Mutations in a minibinder against a Bradyrhizobium HD domain-containing protein

The target was an HD domain-containing protein from an unclassified Bradyrhizobium.

Target sequence: MLTVVDADFLVKQYLGDTPRANHSRFVAHIMRELAPTFSASADLWEVVGLCHDLDYFHTSNNWSQHGLVTVSWLGDNIPVEAQHAIAAHDHRTGVQADTALADVLKTADAVAVIDERLGRAAILDADRTDSYAALRRQLG

Starting binder sequence: GLTEEDLKELMYALQSFAEKYGSATLRLHLNKKKFTITLTLTDKNGNTTTFTVTGPTDADAFDFDDDDFDDDDDELNVTMTEKPNRKV

Co-folded model of the target and the binder:
Amino acid sequence: MLTVVDADFLVKQYLGDTPRANHSRFVAHIMRELAPTFSASADLWEVVGLCHDLDYFHTSNNWSQHGLVTVSWLGDNIPVEAQHAIAAHDHRTGVQADTALADVLKTADAVAVIDERLGRAAILDADRTDSYAALRRQLG
Amino acid sequence: GLTEEDLKELMYALQSFAEKYGSATLRLHLNKKKFTITLTLTDKNGNTTTFTVTGPTDADAFDFDDDDFDDDDDELNVTMTEKPNRKV
Repeated sequence: MLTVVDADFLVKQYLGDTPRANHSRFVAHIMRELAPTFSASADLWEVVGLCHDLDYFHTSNNWSQHGLVTVSWLGDNIPVEAQHAIAAHDHRTGVQADTALADVLKTADAVAVIDERLGRAAILDADRTDSYAALRRQLG
Repeated sequence: GLTEEDLKELMYALQSFAEKYGSATLRLHLNKKKFTITLTLTDKNGNTTTFTVTGPTDADAFDFDDDDFDDDDDELNVTMTEKPNRKV
């Protein structure tokens, strides 16, 4: 089974020093922090966060396979529950999230995206204004 | 910037989680200087975990003025809960 150290090495290997690698580490941090609430392995949940986007650049021309290619690369090196969560995390695969791990991964991924677009990175005023207005329309 | 698809994925994740496991609350607090996301997840036993991310909403962090914080902050709260089942 992959360790956190193994997963971090894979992030470096497949995602390099790109914003996608930073995204994966942030998702992994959220997953690790939430795991105790679900009586789950913090190490396993961190591994899932680190690995969920390994195939990002390979699937850029075929998003319906995003997550599925990662699962094919990792195989039995991650438990079936982790395989399911990674396969389900992008709705375009058609795999339905049906476990806590999968639901939490999708939530952590979405939170990380919001932070990336509205938070710590440099923000263009137009992007910030458009994103905030879109969020209010969706919620109101 | 943040797309409609990004927002839909968040809404689906929160709704799906709440329907299966308990409740999920996202609090989004914005003002001219900062952005805060607070995610509170509550399981069926009432155990909660809160995760908070804060960052500036403008690109310039070098020249904050304390007078720019006021009480008119925008706050958006989204709570998704498992519905009570009083007939079953």

Every structure and effect reported here was computed rather than measured.

1. Applied to the starting binder, F35I was predicted to be roughly neutral for binding. In strand 2, Phe35 had rested against target Leu118; isoleucine kept that contact and also reached target Asp115, suggesting that either hydrophobic side chain could serve. The starting design remained the parent.

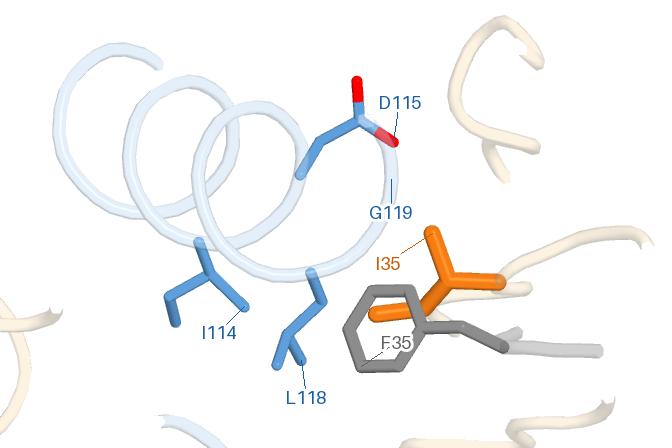
F35I, with the old side chain gray, the new one orange, and target Ile114, Asp115, Leu118 and Gly119 blue. Only one of the repeated predictions is pictured each time, with dashes for its possible hydrogen bonds; some don't hold up in repeat predictions, and the text doesn't count them.

2. For Y21A, the predicted outcome was a loss of affinity. Tyr21, in binder helix 1, had lain against target Thr99, Ala100 and Asp103 and hydrogen-bonded to the backbone of the first two. Alanine, lacking both ring and hydroxyl, gave no reliable model of the complex and was dropped.

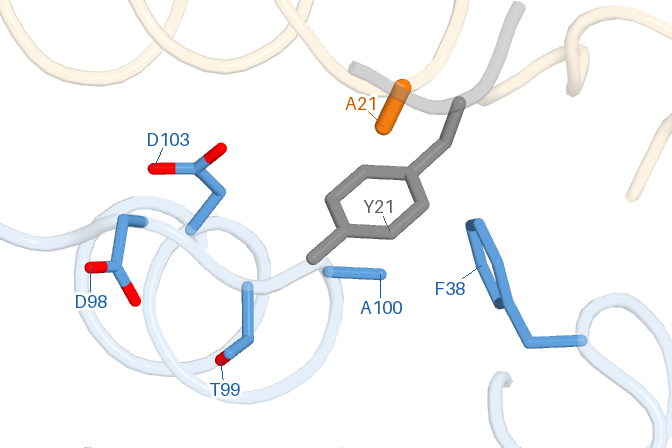
Y21A beside target Phe38, Thr99, Ala100 and Asp103.

3. The F17R variant was modelled as a weaker binder than the parent. Phe17 of helix 1 had contacted target Phe38 and Asp103. The variant could not be placed with confidence, perhaps because a charged side chain suited the nonpolar surface of target Phe38 poorly. The parent was kept.

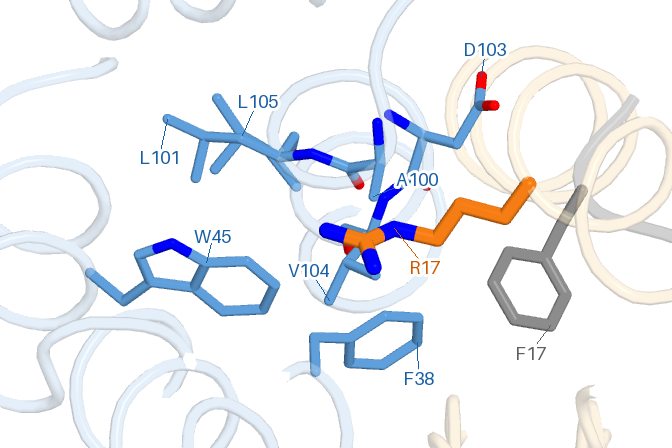
F17R, laid onto the parent's pose, near target Phe38, Asp103 and Val104.

4. The D58E variant roughly kept its predicted affinity. Neither acidic residue made steady contact with the target from this binder loop, and a few packing contacts lost elsewhere had little apparent cost. The mutation was not retained.

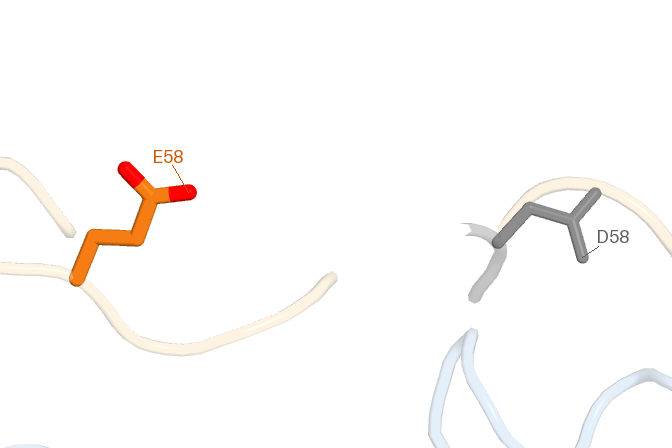
D58E, with the parent laid onto the variant's pose and no target residue close enough to draw.

5. With T49S, computed affinity improved greatly. Like threonine, serine in strand 3 met target Leu34 and Thr37 and hydrogen-bonded to Thr37, but it added a backbone hydrogen bond to that residue. Binder Phe17 also gained contact with target Val104, and binder Ile37 with target Asp115. Removing the methyl group may have let the strand settle more favorably. This variant became the parent.

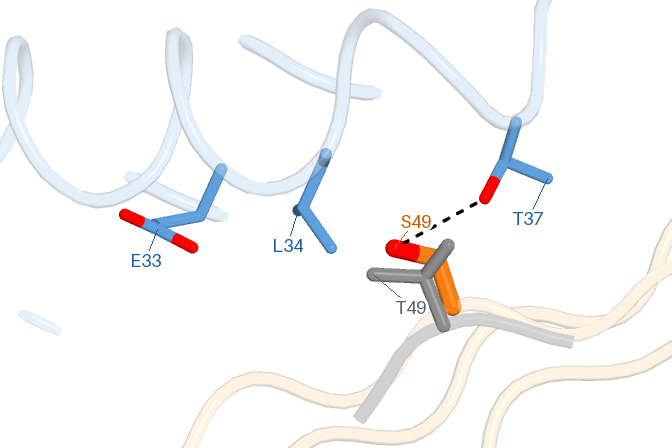
T49S beside target Glu33, Leu34 and Thr37.

6. V53L sharply decreased predicted affinity relative to the parent. This strand 3 position still touched target Phe26, but the binder shifted, separating its Phe35 from target Leu118 and its Ile37 from target Ile114. Leucine may have added bulk without a compensating interaction. It was discarded.

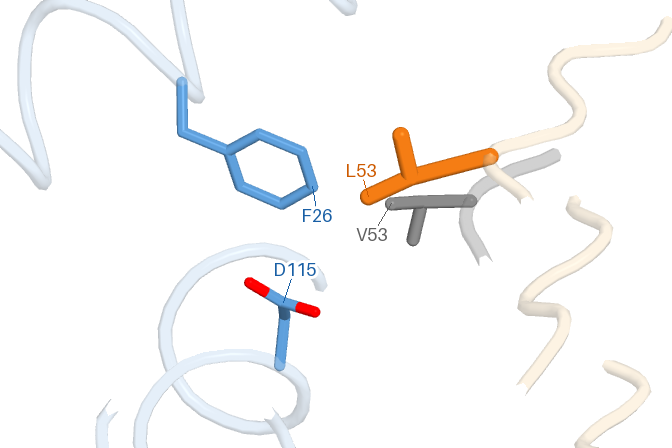
V53L beside target Phe26 and Asp115.

7. Y21V was predicted to be highly detrimental to binding. Valine contacted target Phe38 and Ala100 but lost tyrosine's hydrogen bonds and its packing against target Thr99 and Asp103. The salt bridge from binder Lys20 to target Asp103 also disappeared. A short, nonpolar side chain apparently could not serve this partly polar site, and tyrosine stayed.

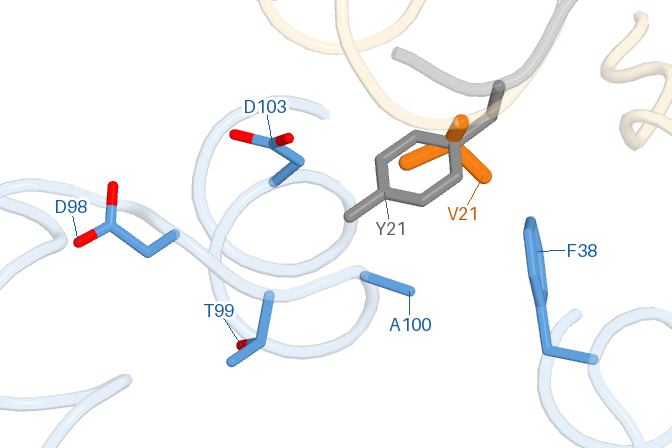
Y21V beside target Phe38, Thr99, Ala100 and Asp103.

8. For F35Y, the prediction was a gain of affinity. Where phenylalanine had met only target Leu118, tyrosine also lay against target Asp115 and Gly119 and hydrogen-bonded to Asp115, in a shifted pose. The hydroxyl plausibly gave the carboxylate a partner while the ring preserved the packing. The mutation was carried forward.

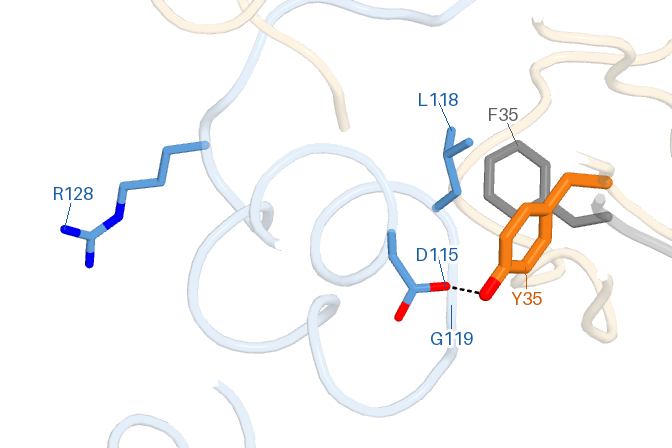
F35Y beside target Asp115, Leu118 and Gly119.

9. The S16P/L39P/A61L variant was modelled as a far weaker binder than the parent. Binder Ser16 (helix 1) had hydrogen-bonded to target Asp103, binder Leu39 (strand 2) had contacted target Thr107, and binder Ala61 (a loop) had grazed target Leu118 and Tyr132. No dependable pose emerged. The prolines may have disrupted helix and strand, although no mutation was tested alone. None was kept.

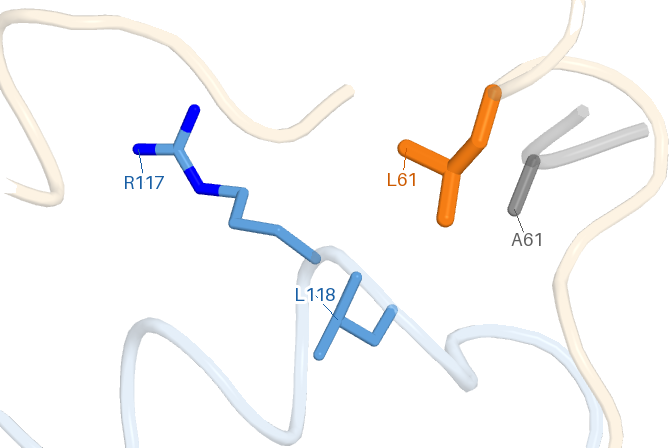
A61L beside target Arg117 and Leu118.

10. The L39R/A61D/D73L variant lost much predicted affinity. It put charges where binder Leu39 had met target Thr107 and binder Ala61 had brushed target Leu118; Asp73, in a binder loop, had lacked a steady partner. The complex could not be modelled reliably. Burying charge was a possible cause, but the mutations' effects were inseparable, and the parent stood.

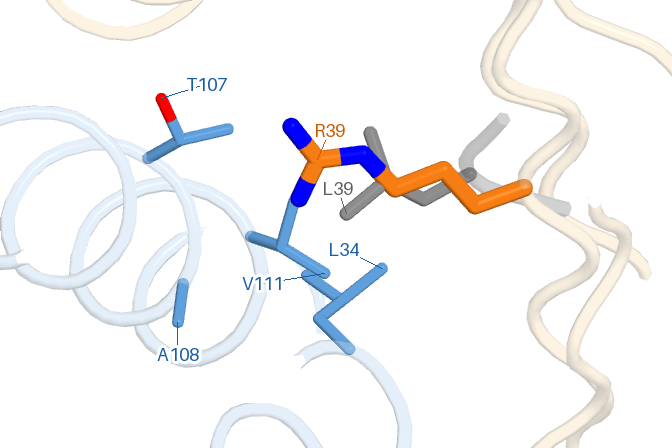
L39R among target Leu34, Thr107, Ala108 and Val111.

11. With L14M, predicted affinity improved. Both side chains only skimmed target Thr107 from helix 1, so direct contact did not explain the gain. The pose shifted, bringing binder Leu10 against target Val111 and binder Phe17 against target Asp103, possibly because flexible methionine let the helix resettle. This variant became the parent.

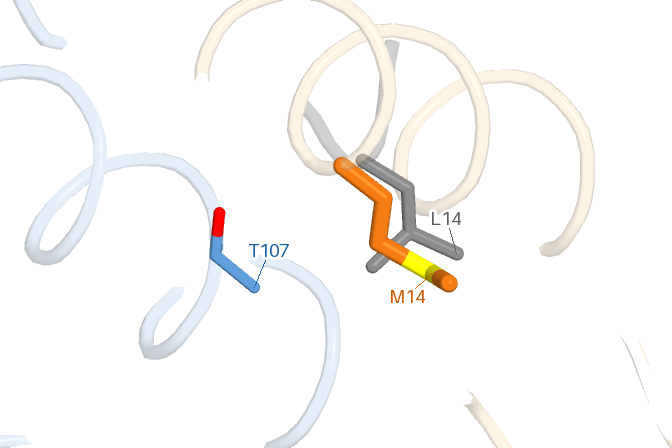
L14M beside target Thr107.

12. A13H/D43S/V53H increased computed affinity relative to the parent. In helix 1, His13 kept alanine's contacts with target Lys106 and Thr107. In strand 2, where Asp43 had scarcely reached target Thr37, serine hydrogen-bonded to that residue's backbone and contacted target Phe38. Binder His53 stayed against target Phe26 and added a hydrogen bond to target Asp115, which valine and leucine side chains cannot form. The new hydrogen bonds may have helped, but no single mutation could be credited. All three were carried forward.

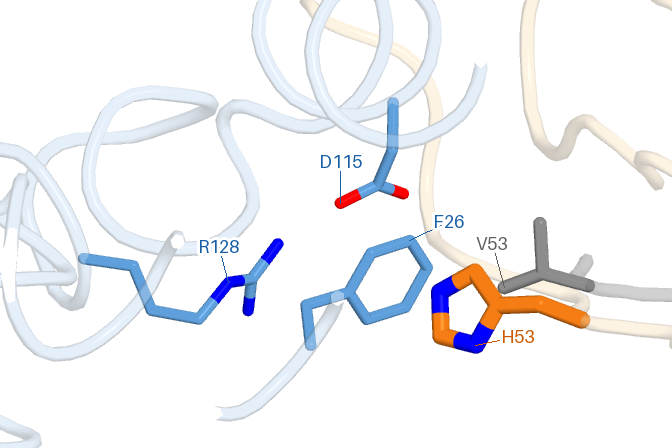
V53H beside target Phe26, Asp115 and Arg128.

13. Applied to this parent, E9K/H13R/M14L was predicted to be detrimental to binding. All three lay in helix 1. Binder Lys9 lost glutamate's marginal contact with target Ala110, while binder Arg13 traded target Thr107 for Ala110 and brought positive charge close to target Lys106. Leucine, restored at binder position 14, still grazed target Thr107. The pose shifted; charge repulsion or the loss of methionine may have contributed. The variant was dropped.

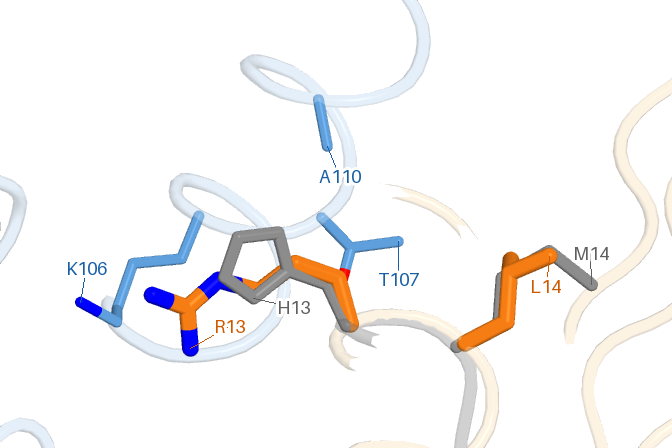
H13R and M14L near target Lys106, Thr107 and Ala110, with the parent laid onto the variant's pose.

14. For D58A, the predicted outcome was a loss of affinity. In this parent, loop residue Asp58 shared a backbone-to-backbone hydrogen bond with target Leu118. Alanine preserved it, so the local contact did not explain the loss. The binder shifted and rearranged other contacts, its Tyr21 leaving target Phe38 and Thr99. Aspartate was kept.

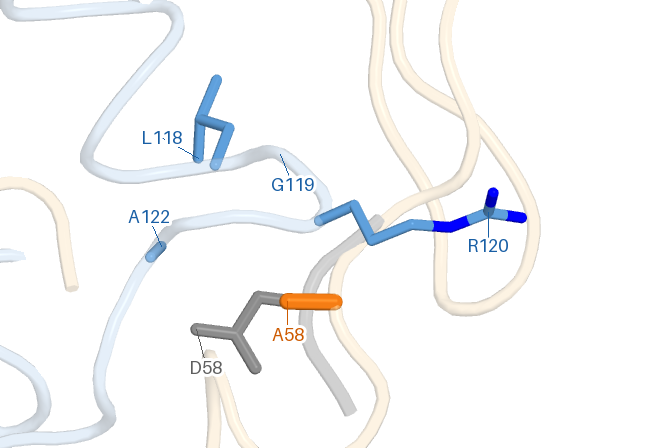
D58A near target Leu118, Gly119 and Arg120, with the parent laid onto the variant's pose.

15. The Y21H variant was little different from the parent in modelled binding. Histidine kept tyrosine's packing against target Phe38, Thr99, Ala100 and Asp103, hydrogen-bonding to Asp103 instead of the Thr99 backbone. Together with the alanine and valine results, this suggested a preference for a ring able to hydrogen-bond. The parent was unchanged.

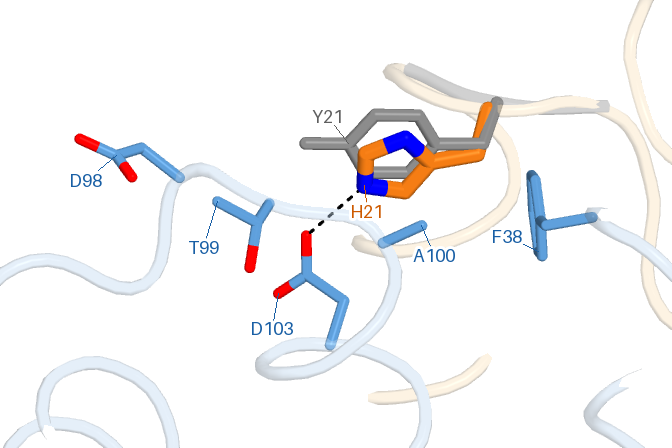
Y21H beside target Phe38, Thr99, Ala100 and Asp103.

16. The D58E variant of the current parent roughly kept its predicted affinity. Glutamate exchanged the backbone hydrogen bond with target Leu118 for packing against target Arg120, apparently an even trade. It was not adopted.

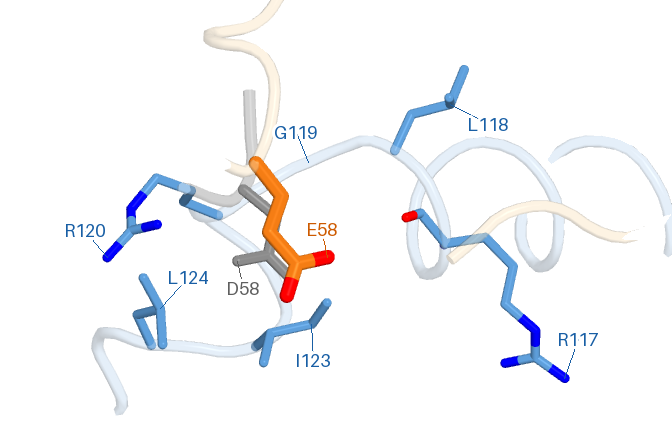
D58E beside target Leu118, Gly119 and Arg120.

17. With E5D, computed affinity was about maintained. Neither side chain steadily contacted the target from this helix 1 position, and the charge was conserved. The parent was retained.

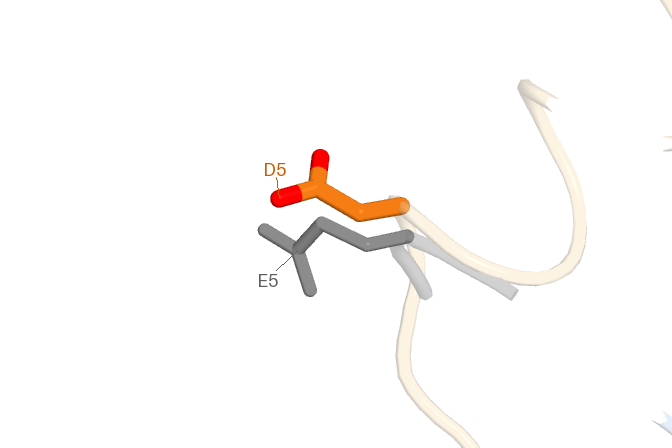
E5D, with the parent laid onto the variant's pose and no target residue close enough to draw.

The best design was variant 12, which carried A13H/L14M/F35Y/D43S/T49S/V53H. Its interface was modelled with confidence, and it was predicted to bind far better than the starting design.

Final binder sequence: GLTEEDLKELMYHMQSFAEKYGSATLRLHLNKKKYTITLTLTSKNGNTSTFTHTGPTDADAFDFDDDDFDDDDDELNVTMTEKPNRKV

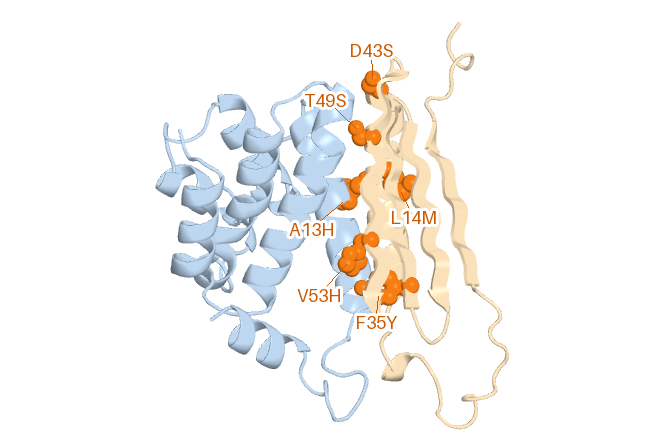
The final complex, with the target pale blue, the binder pale orange and side chains that differ from the start as orange spheres.

Overall, the predictions favored hydrophobic packing supported by hydrogen bonds. Binder Leu2, Leu7, Leu10 and Ile37 covered the target helix from Ala110 to Leu118, binder Phe17 met target Phe38 and Val104, and binder Phe51 lay against target Phe26 and Ile30. Binder Asp6 and Lys20 formed salt bridges with target Arg117 and Asp103, respectively.

On the binder, the predictions preferred tyrosine or histidine at position 21, tyrosine at 35 to reach target Asp115, serine at 49 beside target Thr37, and methionine at 14. Binder His13, Ser43 and His53 were supported only as a group. The predictions disfavored small nonpolar residues at binder position 21, arginine at 17, leucine at 53 and alanine at 58, along with combinations that placed prolines in helix 1 and strand 2, charges at 39 and 61, or a positive charge beside target Lys106.